# Reshaping a nanobody against NblA

A phenylalanine on a helix, amid aliphatic side chains and arginines, marked the site on the cyanobacterial phycobilisome degradation protein NblA. All structures and binding effects described here were computed and are not experimental findings.

Target sequence: MMTPQVSAPQLSIEQIVLEIFSTRRITRTDRRRLMSMLLAKDFLSSEEQNSINRMFESLRQGAIRVVD

Starting nanobody: QVQLQESGGGTVQPGGSLKLSCSAAPEDASKKGLWGWFRQAPGQEREFVAGILLPLDSTYYADSVKGRFTISRDNAMNAVYLQMNSVKAEDTAVYYCAARRLIRSGSDPNLGFYWGQGTQVTVSS

A model of the two together, with the target as the first chain:
Amino acid sequence: MMTPQVSAPQLSIEQIVLEIFSTRRITRTDRRRLMSMLLAKDFLSSEEQNSINRMFESLRQGAIRVVD
Amino acid sequence: QVQLQESGGGTVQPGGSLKLSCSAAPEDASKKGLWGWFRQAPGQEREFVAGILLPLDSTYYADSVKGRFTISRDNAMNAVYLQMNSVKAEDTAVYYCAARRLIRSGSDPNLGFYWGQGTQVTVSS
């Protein structure tokens, strides 16, 4: 099924990042969801960019980690 | 402004291999962000082929290329590669490198994808 033409309830980048911080893990599902959203969006808002950058900084600092 | 340059396209026999390269200029083009390869065959829409999300080094592939193509990067050279193995006639297309920066820059008004000019890959005898 292609992405709906009209908005249905959808996870936001901020919600995915919040879930990652809550579990302290970046799962394969999280990475695929982030990739799918980054591929679909024409532009990222400042809020979206900030959320992703906070996630990357936390990963670099060891506060969250990548899992499979 | 980020400029992406593809190289490595050409003609290859079915079952053969080819390696595409994508480099960015200026060289400090994002070490954080989504880099990817897309392709477009005549009369078809552009389709996603492979992507890598930096700095995670997480890779993603379209089902049609999974197991045959590998995306990778060169930390020192600010370059991304697409190794194409076991190529098929269906892989014939113009291949585009694309990048999405995730680092805010006051001098970069475009926060979407930056696209290369494309490189032709032709799979034929």

Numbering runs sequentially along each chain, and every replacement was made in the nanobody.

## 1. Positions 52 and 58

Leucine in place of Ile52, with glutamate in place of Ser58, scored above the start, and both were kept. The nanobody, previously without a reliable placement, now formed salt bridges from Glu58 to target Arg31 and Arg32, while Leu52 grazed target Met35. Charge pairing plausibly helped, though neither CDR2 replacement was tested alone.

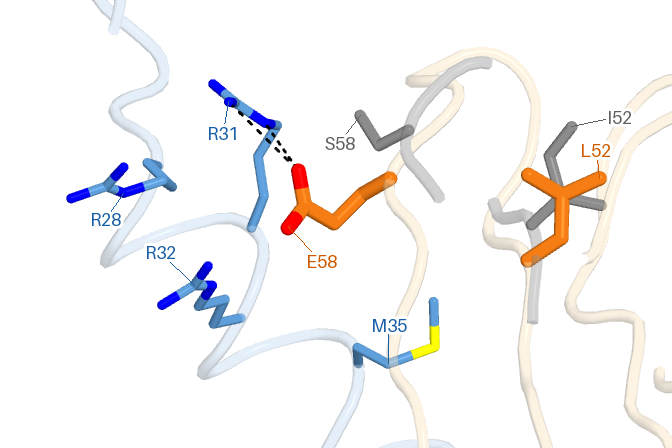
Glutamate in place of Ser58 and leucine in place of Ile52 (old gray, new orange), with target Arg28, Arg31, Arg32 and Met35 (blue). These views use one predicted model apiece and draw its polar contacts as dashes; a bond that most other predictions lack is treated as absent in the text.

## 2. Positions 55 and 104

With leucine in place of Pro55 and isoleucine in place of Arg104, computed binding went up, and both were carried forward. The pose shifted. Where proline had met target Phe56, leucine also reached target Leu59 and Arg60, probably burying more nonpolar surface. Arg104 had only brushed target Gln49, whereas isoleucine lay against target Glu57 and Arg60.

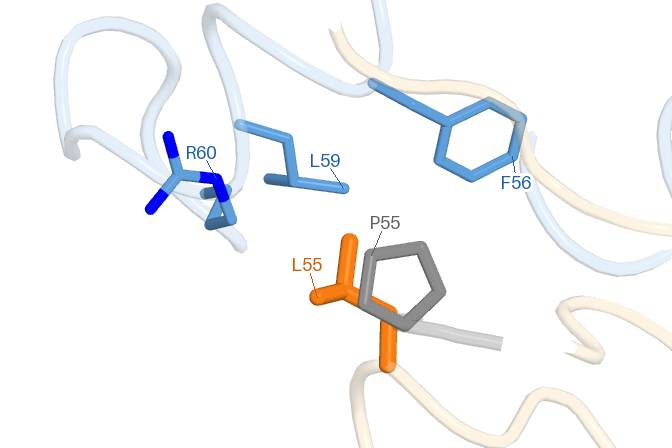
Leucine in place of Pro55, with target Phe56, Leu59 and Arg60.

## 3. Positions 58 and 104

Serine in place of Glu58, with leucine in place of Ile104, was predicted to be deleterious and was dropped. Salt bridges to target Arg28 and Arg31 gave way to a hydrogen bond and packing with Arg31, and Leu104 met target Gln49 in a shifted pose. Lost charge pairing may have contributed.

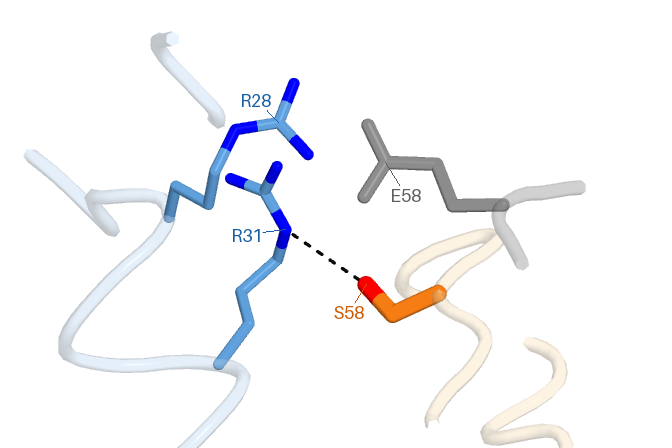
Serine in place of Glu58, with target Arg28 and Arg31.

## 4. Positions 32 and 110

Aspartate in place of Lys32 and valine in place of Asn110 strengthened predicted binding and were retained. Position 32 had no lasting contact either way, and valine gave up hydrogen bonds to target Gln49, so local contacts did not explain the gain. Elsewhere, binder Phe48 gained packing with target Leu39, and binder Arg100 a hydrogen bond to target Asp42's backbone.

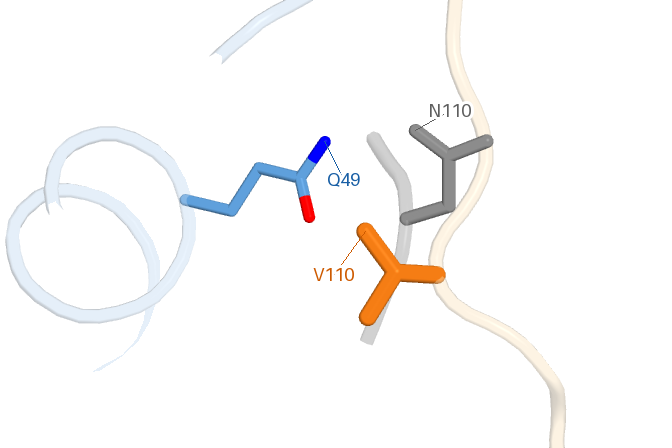
Valine in place of Asn110, with target Gln49.

## 5. Positions 51 and 106

The mutant with arginine in place of Gly51 and proline in place of Gly106 scored far below the best design so far. Neither glycine had steadily touched the target, yet the discarded mutant could not be placed reliably. Added bulk or backbone restriction could have been responsible.

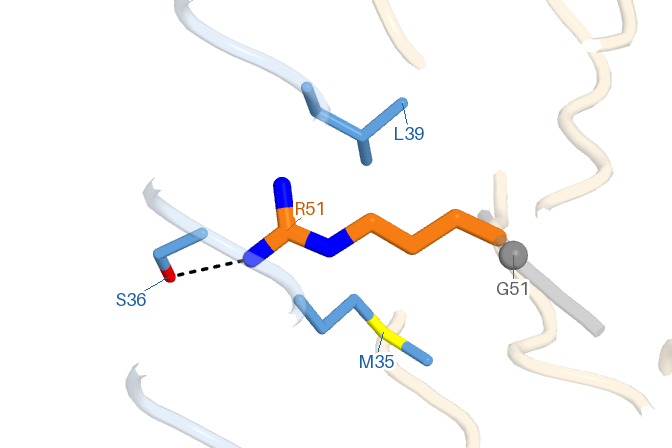
Arginine in place of Gly51, with target Met35, Ser36 and Leu39.

## 6. Positions 53 and 100

Histidine in place of Leu53 and proline in place of Arg100 sent computed binding sharply down and were rejected. No dependable pose remained. Leucine had rested on target Met35 and Phe56, and arginine had hydrogen-bonded to the target backbone at Leu38, Lys41 and Asp42. Histidine is more polar and proline cannot donate such bonds, so either might have hurt.

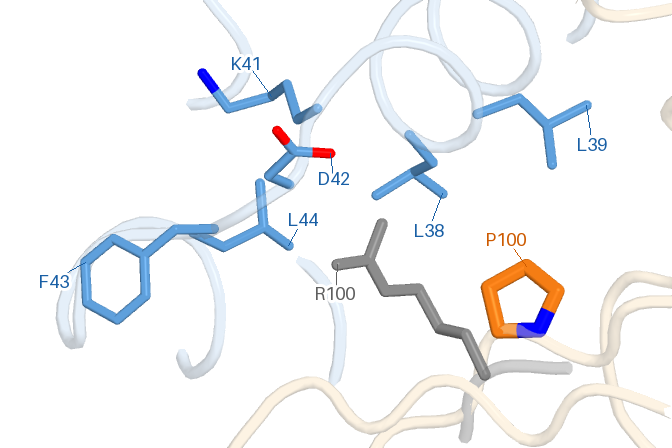
Proline in place of Arg100, with target Leu38, Lys41 and Asp42.

## 7. Positions 58 and 103

Arginine in place of Glu58, with leucine in place of Ile103, was far inferior by the score and left no convincing pose. Glutamate had paired with target Arg31, and isoleucine had contacted target Phe56 and Arg60. Repulsion between arginines was a plausible but unisolated cause, and neither replacement stayed.

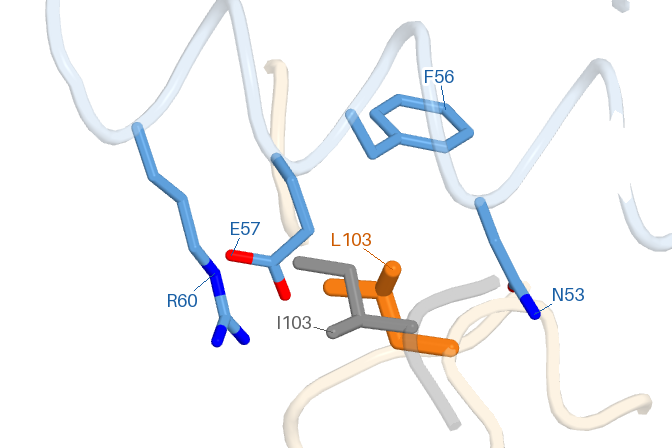
Leucine in place of Ile103, with target Asn53, Phe56, Glu57 and Arg60.

## 8. Position 51

On its own, arginine in place of Gly51 made predicted binding much weaker and was set aside. It sufficed to leave the placement uncertain, suggesting that a long, charged side chain fitted poorly where glycine had none.

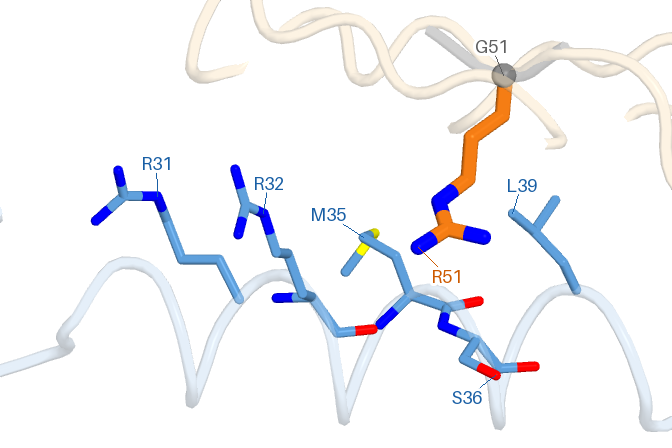
Arginine in place of Gly51, laid onto the earlier pose, with target Arg32, Met35 and Leu39.

## 9. Positions 55 and 103

Alanine in place of Leu55 and tyrosine in place of Ile103 scored far below the best design so far, which stood. Alanine touched target Phe56 instead of Leu59 and Arg60, while tyrosine left target Phe56 and hydrogen-bonded to target Glu57. New polar contacts apparently could not offset the lost hydrophobic packing.

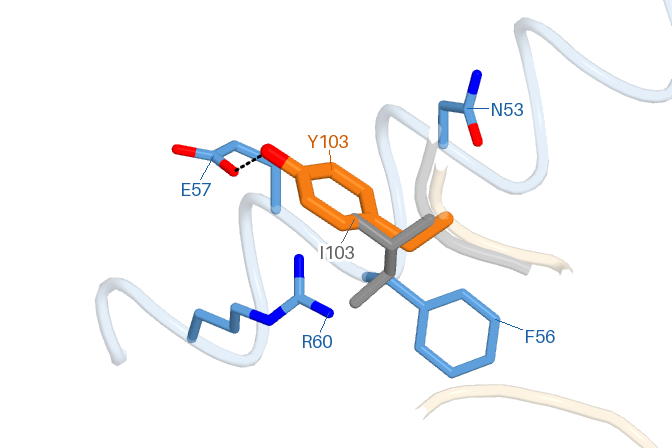
Tyrosine in place of Ile103, with target Asn53, Phe56, Glu57 and Arg60.

## 10. Position 106

Proline in place of Gly106 lowered computed binding and was not kept. Neither residue held a target contact, but binder Leu56 lost target Leu59 and binder Phe113 lost target Leu38. A stiffer CDR3 may have acted indirectly.

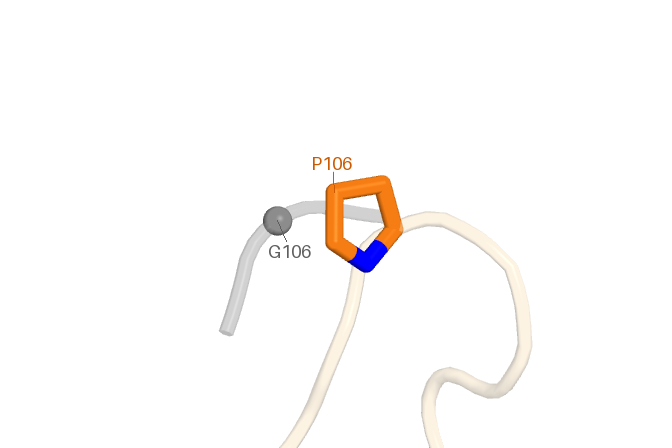
Proline in place of Gly106, the old binder laid onto the new pose, with no target residue nearby.

## 11. Position 33

Tyrosine in place of Gly33 was predicted to be beneficial, and this mutant became the best design so far. Neither residue engaged the target steadily, so the contacts left this CDR1 gain unexplained.

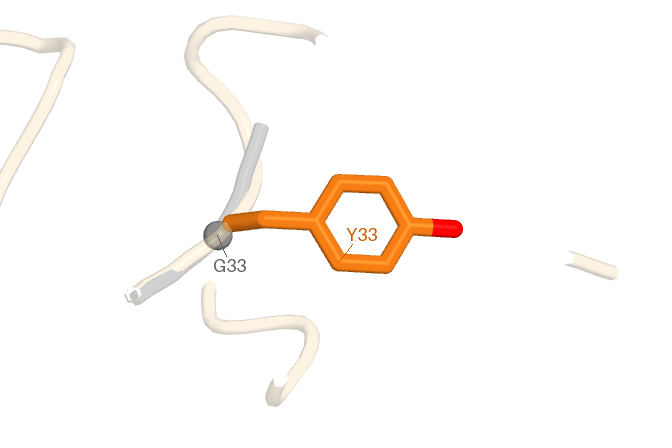
Tyrosine in place of Gly33, with no target residue close enough to draw.

## 12. Positions 34 and 58

With methionine in place of Leu34 and tyrosine in place of Glu58, predicted binding was far weaker, and both were discarded. Methionine preserved leucine's contacts with target Met35, Leu38 and Leu39. Tyrosine lay against target Arg31, Arg32 and Met35 but forfeited the salt bridge, making it the likelier, though unproven, cause.

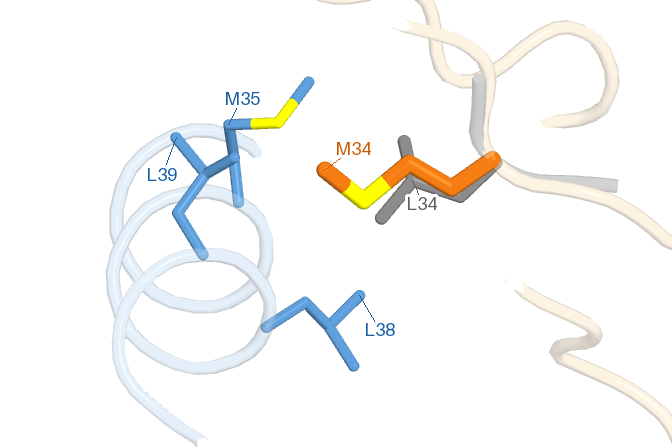
Methionine in place of Leu34, with target Met35, Leu38 and Leu39.

## 13. Positions 111 and 113

Tyrosines in place of Leu111 and Phe113 were inferior by the score and were dropped. Position 111 nearly lost touch with target Gln49. Position 113 traded packing against target Leu38 and Leu39 for a hydrogen bond to Leu38's backbone, seemingly a poor exchange on a nonpolar patch.

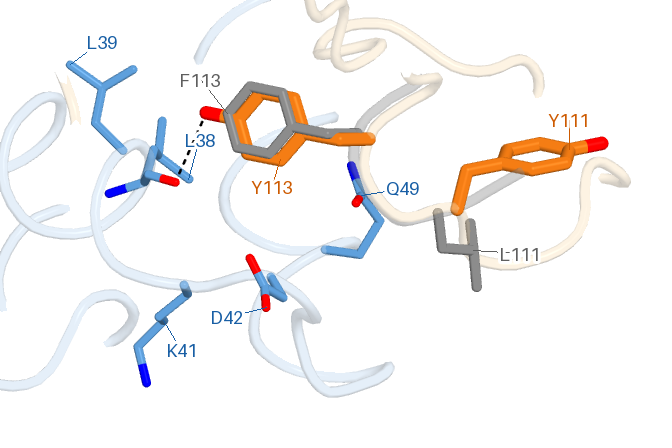
Tyrosines in place of Leu111 and Phe113, with target Leu38, Leu39 and Gln49.

## 14. Positions 51 and 110

Arginine in place of Gly51, with asparagine in place of Val110, scored below the best design so far and was rejected. This time arginine reached target Met35, Leu39 and the Arg32 backbone, while position 110 stayed unengaged. Binder Leu34 lost target Leu38 and binder Tyr60 lost target Met35, perhaps through crowding.

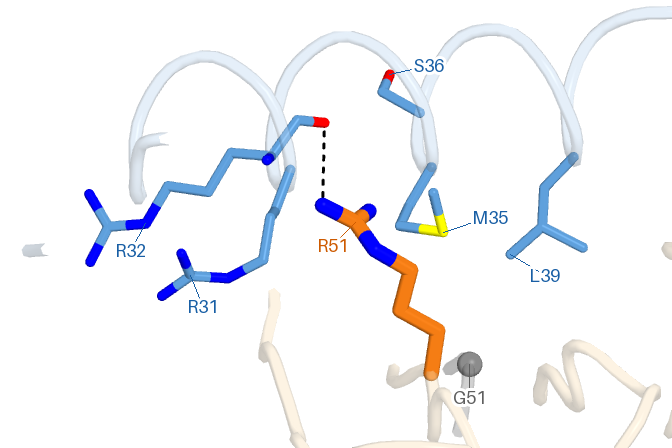
Arginine in place of Gly51, with target Arg32, Met35 and Leu39.

## 15. Positions 32 and 102

After alanine went in place of Asp32 and methionine in place of Leu102, computed binding went down, so neither stayed. Aspartate had by then acquired a salt bridge to target Arg60, which alanine removed. Methionine kept target Phe56 but lost target Ile52. Either loss could have mattered.

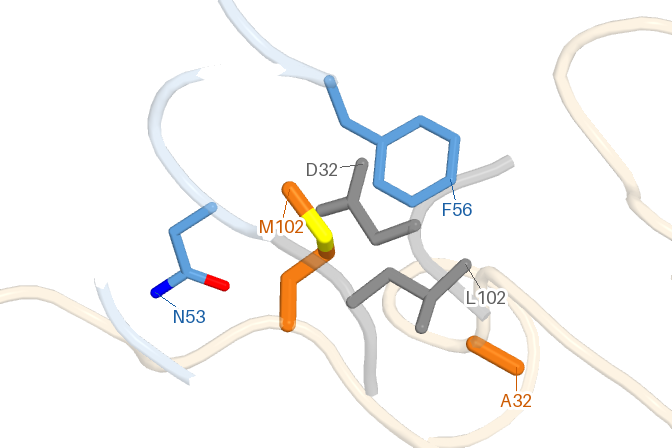
Methionine in place of Leu102 and alanine in place of Asp32, the old binder laid onto the new pose, with target Asn53 and Phe56.

## 16. Positions 100 and 103

Tyrosines in place of Arg100 and Ile103 were predicted to be strongly deleterious and were abandoned. In a shifted pose, Tyr100 contacted target Leu38, Leu44, Ile52 and Phe56 but lacked arginine's hydrogen bonds to the target backbone. Position 103 lost target Phe56, Glu57 and Arg60. The new aromatic packing apparently did not compensate.

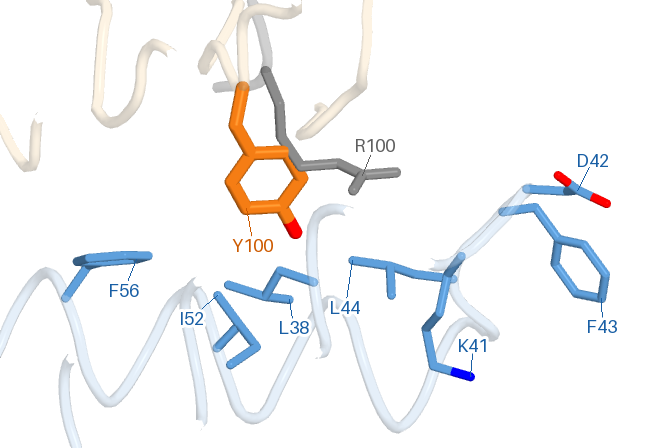
Tyrosine in place of Arg100, with target Leu38, Leu44, Ile52 and Phe56.

## 17. Position 30

Phenylalanine in place of Ser30 was predicted to be roughly neutral and was not adopted. Consistent with that, neither side chain maintained a target contact.

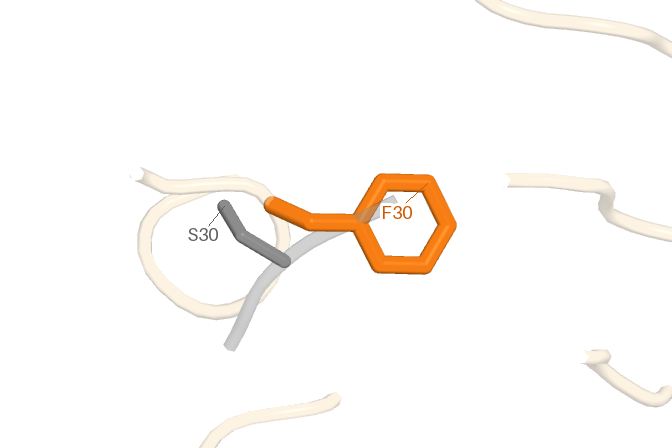
Phenylalanine in place of Ser30, with no target residue nearby.

## The resulting design

Mutant 11 was the overall best and scored far above the start. It carried the new residues Asp32, Tyr33, Leu52, Leu55, Glu58, Ile104 and Val110.

Final sequence: QVQLQESGGGTVQPGGSLKLSCSAAPEDASKDYLWGWFRQAPGQEREFVAGLLLLLDETYYADSVKGRFTISRDNAMNAVYLQMNSVKAEDTAVYYCAARRLIISGSDPVLGFYWGQGTQVTVSS

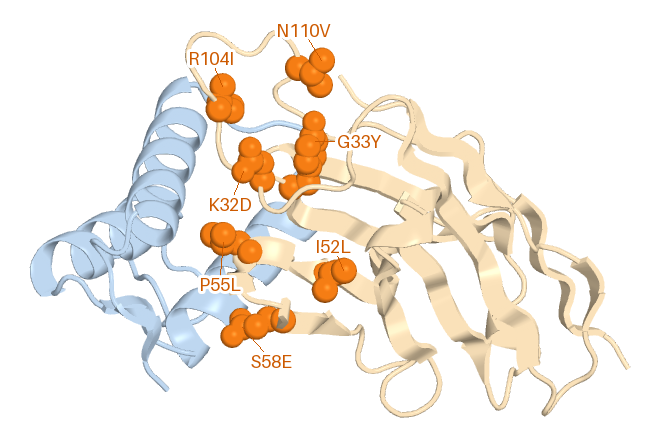
The final complex, with the target pale blue, the binder pale orange and side chains that differ from the start as orange spheres.

The predictions favored a hydrophobic center. Binder Leu34, Phe48 and Phe113 covered the target patch of Met35, Leu38 and Leu39. Binder Leu53, Leu102 and Ile103 surrounded target Phe56, and binder Leu55 and Leu56 met target Leu59.

Around that center, they favored matched charges: binder Glu58 with target Arg31, binder Asp32 with target Arg60, and binder Arg46, never varied, with target Asp42. Binder Arg100 supplied hydrogen bonds to the target backbone, and binder Tyr33 was preferred without a clear contact.

The predictions argued directly against arginine at binder position 51 and proline at 106. With less certainty, because those replacements came in pairs, they also discouraged removing the acidic residues or Arg100, shrinking Leu55, and putting tyrosine at the nonpolar positions 103, 111 and 113.